The target is the DesT tetracyclin repressor-like C-terminal domain-containing protein from Mycobacteroides: MTRGLASTDPAVREILDSNRAVVTEHTLKRIVSGTPTPAQRMIARAWVVYIVDMCMAWLTDSIVDRAELRDLLIRSYDALSGVITDIGSA

The starting design is an 88-residue minibinder: MSEEEEEEEEEEEKEFFIDFLIDLVFLLPQLPEKDPEESKKIFKEIMKKIKKAKKYAKKKGFPDLVDFLKVLYKNYKKAFAKFKKRKS

Folding the sequences together gives this model.
Amino acid sequence: MTRGLASTDPAVREILDSNRAVVTEHTLKRIVSGTPTPAQRMIARAWVVYIVDMCMAWLTDSIVDRAELRDLLIRSYDALSGVITDIGSA
Amino acid sequence: MSEEEEEEEEEEEKEFFIDFLIDLVFLLPQLPEKDPEESKKIFKEIMKKIKKAKKYAKKKGFPDLVDFLKVLYKNYKKAFAKFKKRKS
């Protein structure tokens, strides 16, 4: 669960939503040549939600160490960038 | 620039980006649990980290990352102004 939603100040919640959009656009810019398709945007946005949730969950229950979290996130980025690229090739 | 240098540079940029995102999460959950004065310190720390990251990205020649960090900084500055307004 996202632990920040219930106790998060509205200004903090607003910046988290804004961050998601900004990170999504940067991710698409790095992975997609030209204009991203709606499907590519959907996947990139979902990945950003995944990263934030993973990091926030880690702060609640540090079941892996920080270096392992970092490695998991890098690997997830690589996997999703492959999917995003694949659905763009035609 | 060689293909090997390009791939290494892209990998470095990606790793820095992800490290930066993790650092942000380290700070964000503390905001709702702190008194207004501590929350201001955390906002300032986040904005300082964004500026430091932008300086590094400029030095390394990562222009897309620089643009991302500029937008992010503007958003945090706006959020901080709203936060200060409510607490003053």

The site is mostly helical. The binder's first helix lies along a hydrophobic patch that includes target Val23, Trp47, Cys55, Leu73 and Tyr77, bordered by Arg30, Arg66 and Arg70. Its third helix follows the target from Asp9 to Arg30. All structures and binding effects here are computed, not measured. Each mutant is built on the template, the best design so far, and compared with it.

Our model estimates that glutamine in place of Leu72, in the third helix, diminishes binding. The leucine only grazes target Asn19, whereas glutamine hydrogen-bonds to it and touches target Val22. However, binder Tyr76 loses its own hydrogen bond to Asn19, and binder Asp64 its salt bridge to target Arg30. The new bond may come at the expense of a better one.

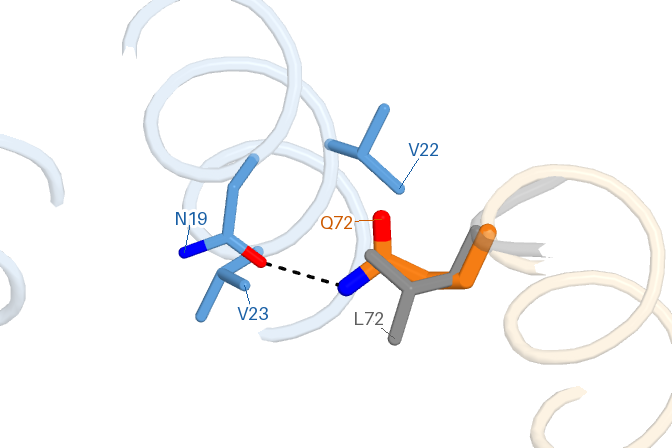
Glutamine (orange) in place of Leu72 (gray), with target Asn19, Val22 and Val23 (blue). In every panel, a dashed line is a polar contact in that particular model; a bond that most other predictions lack is treated as absent in the text.

Introduce phenylalanine in place of Glu10, in the first helix, and you get no real shift in predicted binding. The ring rests against target Arg30, which glutamate hardly reaches, but this peripheral contact seems to add little.

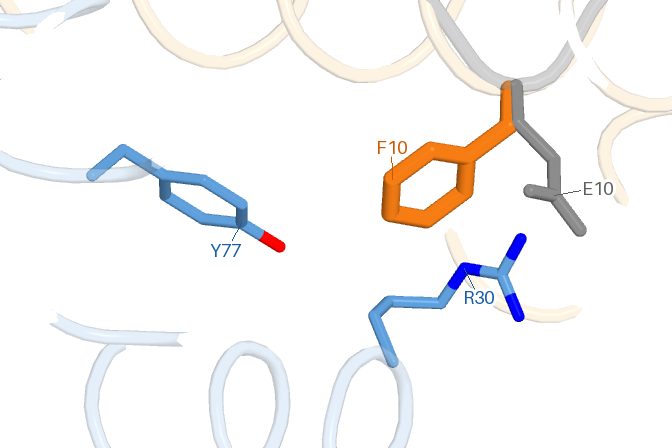
Phenylalanine in place of Glu10, with target Arg30 and Tyr77.

With methionine in place of Val25 and glutamine in place of Asp64, computed affinity roughly matches the template's. Methionine keeps target Cys55 and trades Met56 for Leu5 and Val52, while glutamine gives up the salt bridges to target Lys29 and Arg30. Either both substitutions are tolerated or their effects cancel.

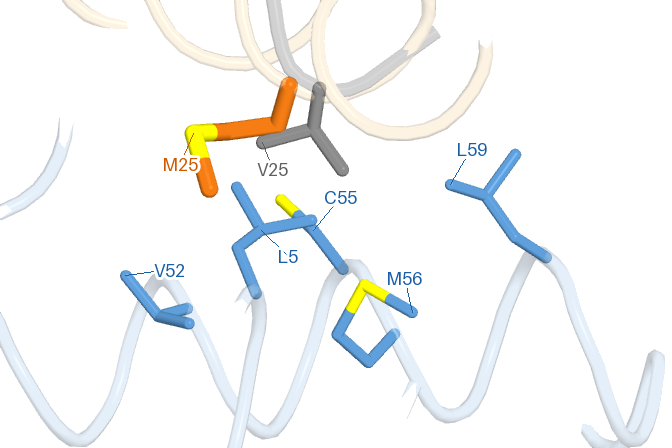
Methionine in place of Val25, with target Leu5, Val52, Cys55, Met56 and Leu59.

The sequence containing valine in place of Glu13 is predicted to bind more loosely. Valine still touches target Arg30 but cannot form glutamate's salt bridge, suggesting that charge matters here.

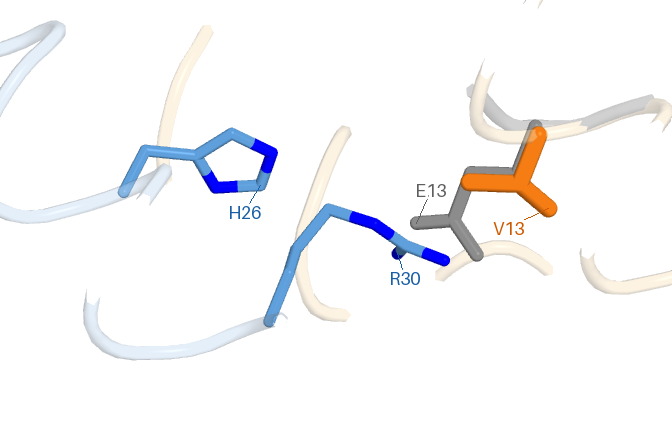
Valine in place of Glu13, with target His26 and Arg30.

Once methionine in place of Leu28 is combined with tryptophan in place of Leu72, binding is expected to fall sharply. Methionine adds target Ile15 to the existing Leu16 contact, and tryptophan spreads over target Asn19, Val22 and Val23. As with glutamine at 72, the binder loses Tyr76's hydrogen bond and Asp64's bridge to Arg30. The bulky ring may disturb the third helix, though this pair cannot assign blame.

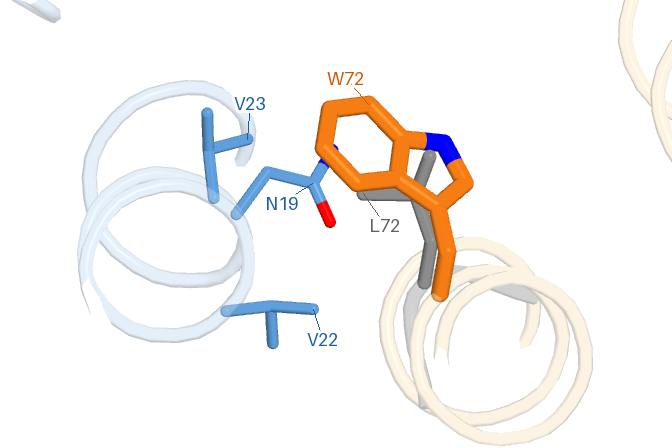
Tryptophan in place of Leu72, with target Asn19, Val22 and Val23.

The predicted effect of tryptophan in place of Phe68 is that binding gets much weaker. Phenylalanine sits against target Val22, Val23 and His26. Tryptophan gains a hydrogen bond to the Val22 backbone but loses Val23, and binder Asp64 parts from target Arg30. The larger ring probably fits this space poorly.

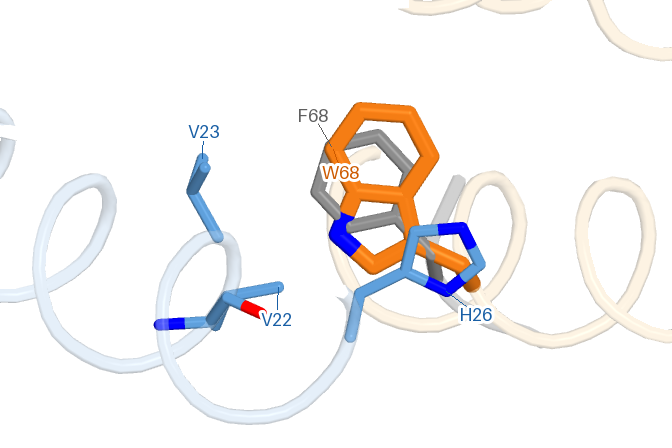
Tryptophan in place of Phe68, with target Val22, Val23 and His26.

Our model estimates that tryptophan in place of Tyr76 boosts binding, and this mutant becomes the template. Both residues lie against target Ile15 and Asn19 and hydrogen-bond to Asn19, so the broader ring may simply cover that surface better. Elsewhere, binder Leu21 now reaches target Trp47, and binder Phe43 reaches target Val12.

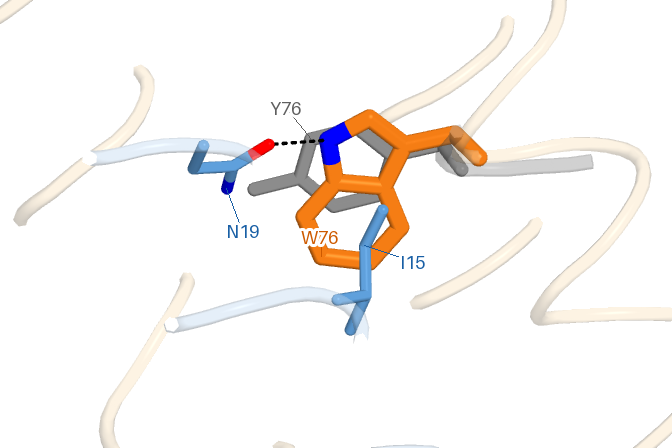
Tryptophan in place of Tyr76, with target Ile15 and Asn19.

Introduce phenylalanine in place of both Leu24 and Asn75, and you get a decline in predicted binding. Both rings contact target Asn19, and the one at 75 also meets Ile15 and Ser18, but Asn75's hydrogen bond to Ser18 disappears. Covering these polar side chains without offering them a partner may be costly.

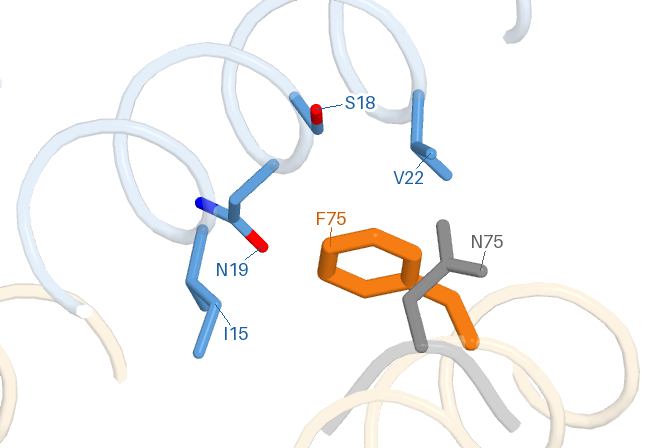
Phenylalanine in place of Asn75, with target Ile15, Ser18, Asn19 and Val22.

With threonine in place of Glu13 and valine in place of Trp76, computed affinity drops far below the template's. Threonine reduces the salt bridge with target Arg30 to a hydrogen bond. Valine scarcely reaches target Ile15 and Asn19 and has no side-chain donor for Asn19. Both losses could contribute.

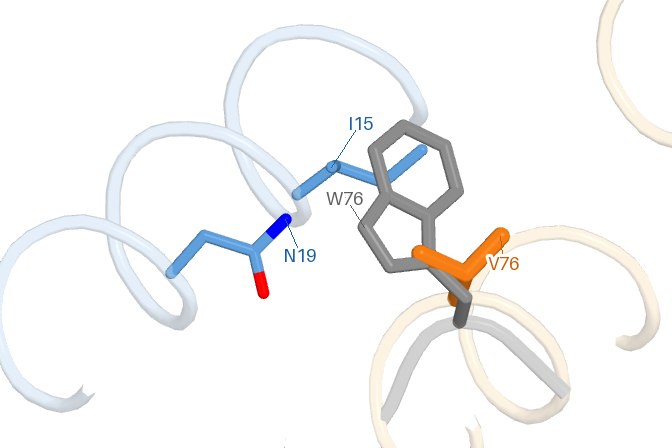
Valine in place of Trp76, with target Ile15 and Asn19.

The sequence containing serine in place of Leu28 and leucine in place of Trp76 is predicted to bind far more loosely. Serine largely abandons the hydrophobic contact with target Leu5 and Leu16. Leucine at 76 keeps target Ile15 but loses Asn19, so the interface thins in both places.

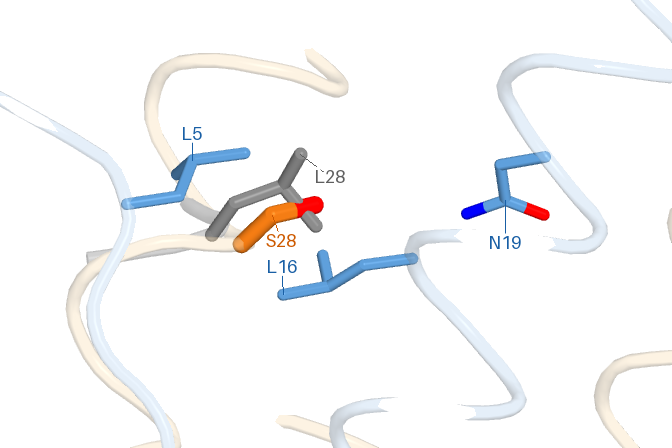
Serine in place of Leu28, with target Leu5, Leu16 and Asn19.

Once leucine in place of Phe26 is paired with glycine in place of Ala79, binding is expected to stay about level. Leucine retains target Cys55, Trp58 and Leu59 while releasing Arg66 and Leu69, and glycine loses alanine's contact with target Ile15. The lost contacts appear dispensable.

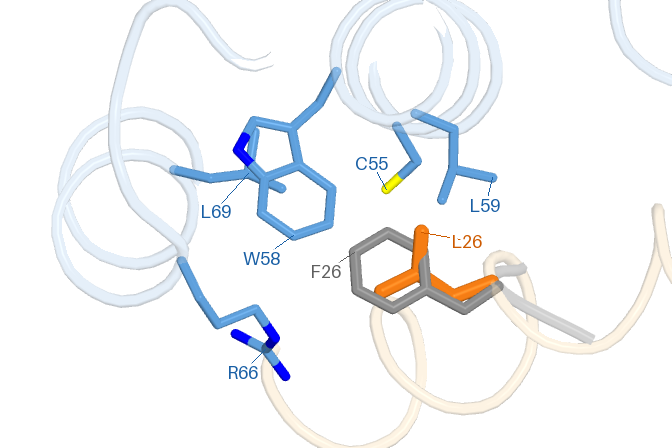
Leucine in place of Phe26, with target Cys55, Trp58, Leu59, Arg66 and Leu69.

The predicted effect of methionine in place of Leu28, together with arginine in place of Trp76, is that binding gets much weaker. Methionine keeps target Leu16 and swaps Leu5 for Ile15. Arginine touches Ile15 but, although it can donate hydrogen bonds, makes none to target Asn19. Its flexible, charged side chain is probably a poor stand-in for a flat ring.

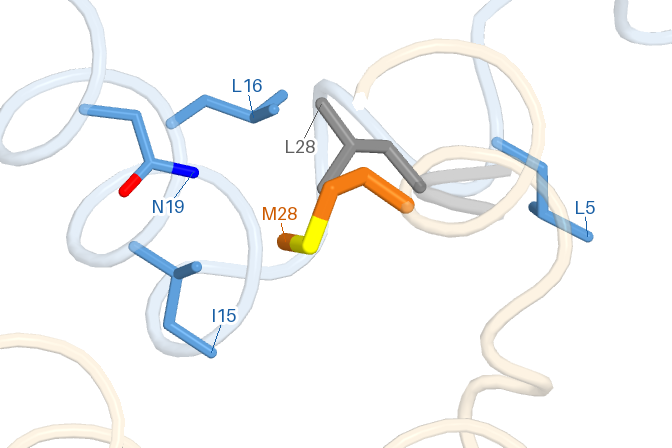
Methionine in place of Leu28, with target Leu5, Ile15, Leu16 and Asn19.

Our model estimates that aspartate in place of Phe26, with alanine in place of Pro29, leaves binding about unchanged. Alanine meets target Met56 as proline does, while aspartate gives up nearly all the ring's contacts, only brushing target Trp58 and Leu59. A new salt bridge from binder Asp19 to target Arg66 may compensate, but the contacts do not fully explain this tolerance.

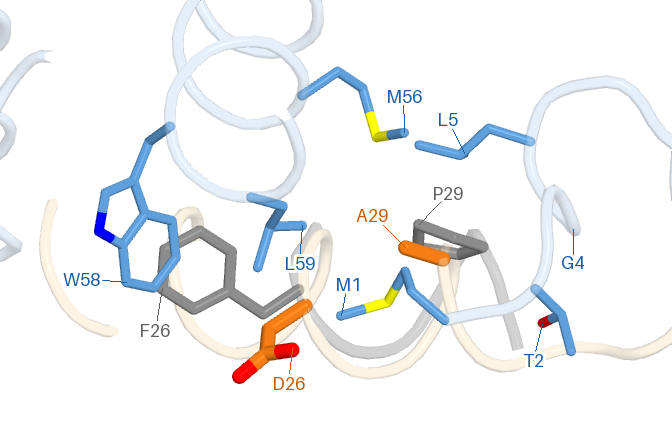
Alanine in place of Pro29 and aspartate in place of Phe26, with target residues including Leu5, Met56, Trp58 and Leu59.

Introduce glutamine in place of Ile22 and tyrosine in place of Asp64, and predicted binding declines. Glutamine keeps target Cys55 and Arg70, trades Leu73 for Leu69 and hydrogen-bonds to the Arg66 backbone. Tyrosine forfeits the salt bridge to target Lys29. Since an earlier mutant seemed to tolerate losing Asp64's charge, a polar group in the hydrophobic patch is a plausible cause, though the tyrosine may share responsibility.

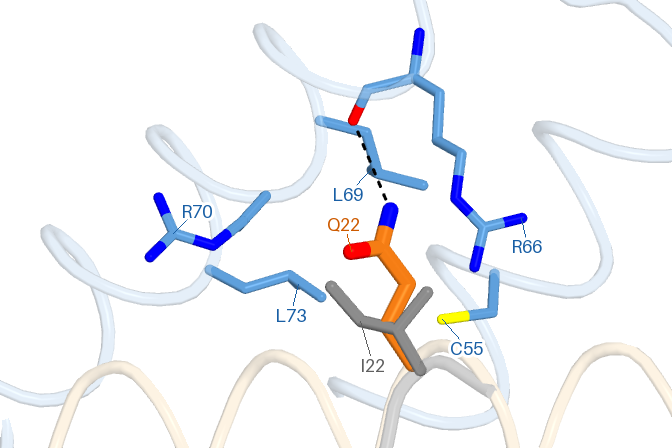
Glutamine in place of Ile22, with target Cys55, Arg66, Leu69, Arg70 and Leu73.

With alanine in place of Pro29 and methionine in place of Phe68, computed affinity rises, making this the new template. Alanine keeps target Met56, and methionine holds target Val23 and His26 while releasing Val22. Binder Phe17 gains target Val23 and Tyr77, and binder Val25 gains Met56. Alanine generally suits a helix better than proline, and flexible methionine may let the helices settle, but neither substitution is tested alone.

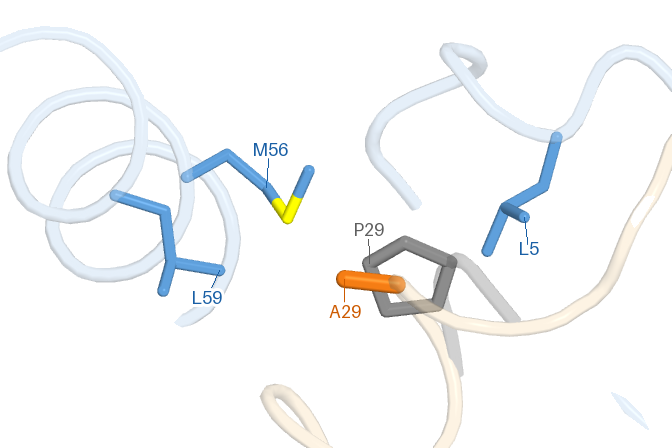
Alanine in place of Pro29, with target Leu5, Met56 and Leu59.

The sequence containing methionine in place of Leu28 is predicted to bind about as tightly as the template, which is retained. Both side chains contact target Leu5 and Leu16. Although the template has changed, this suggests that the earlier large drops involving Met28 owe more to tryptophan at 72 and arginine at 76.

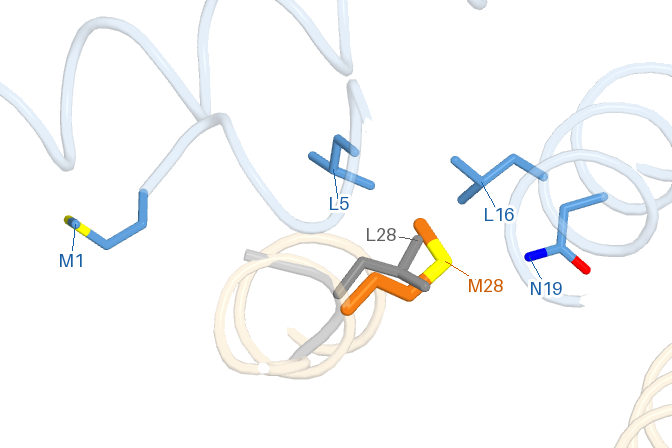
Methionine in place of Leu28, with target Met1, Leu5, Leu16 and Asn19.

The best design carries Ala29, Met68 and Trp76. It is predicted to bind better than the starting design, with a confidently modelled interface: MSEEEEEEEEEEEKEFFIDFLIDLVFLLAQLPEKDPEESKKIFKEIMKKIKKAKKYAKKKGFPDLVDMLKVLYKNWKKAFAKFKKRKS

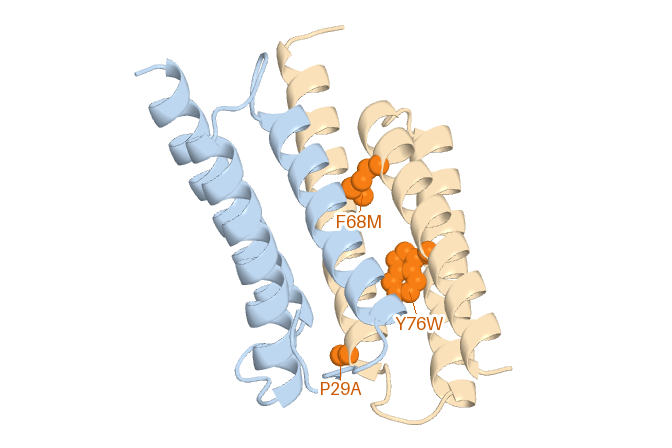
The final complex, with the target pale blue, the binder pale orange and the side chains that differ from the start as orange spheres.

Against this target, the predictions favor a hydrophobic first-helix face of Phe17, Ile18, Leu21, Ile22 and Val25, with leucine or methionine at 28 against target Leu5 and Leu16. They favor an acidic residue at 13 for target Arg30. Binder Glu15, Asp19 and Asp23 also pair with target arginines, though their importance is untested. Positions 10, 26 and 79 appear more forgiving.

On the third helix, the predictions favor a large aromatic donor at 76, with tryptophan the best tried, to cover target Ile15 and hydrogen-bond to Asn19. They also favor leucine at 72, methionine at 68 alongside alanine at 29, and probably a polar partner at 75 for target Ser18. They argue against tryptophan at 68 and glutamine at 72. Less directly, from paired substitutions, they argue against tryptophan at 72, a polar residue at 22 and a non-aromatic one at 76. Above all, they discourage gaining new contacts at the cost of position 76's hydrogen bond to target Asn19.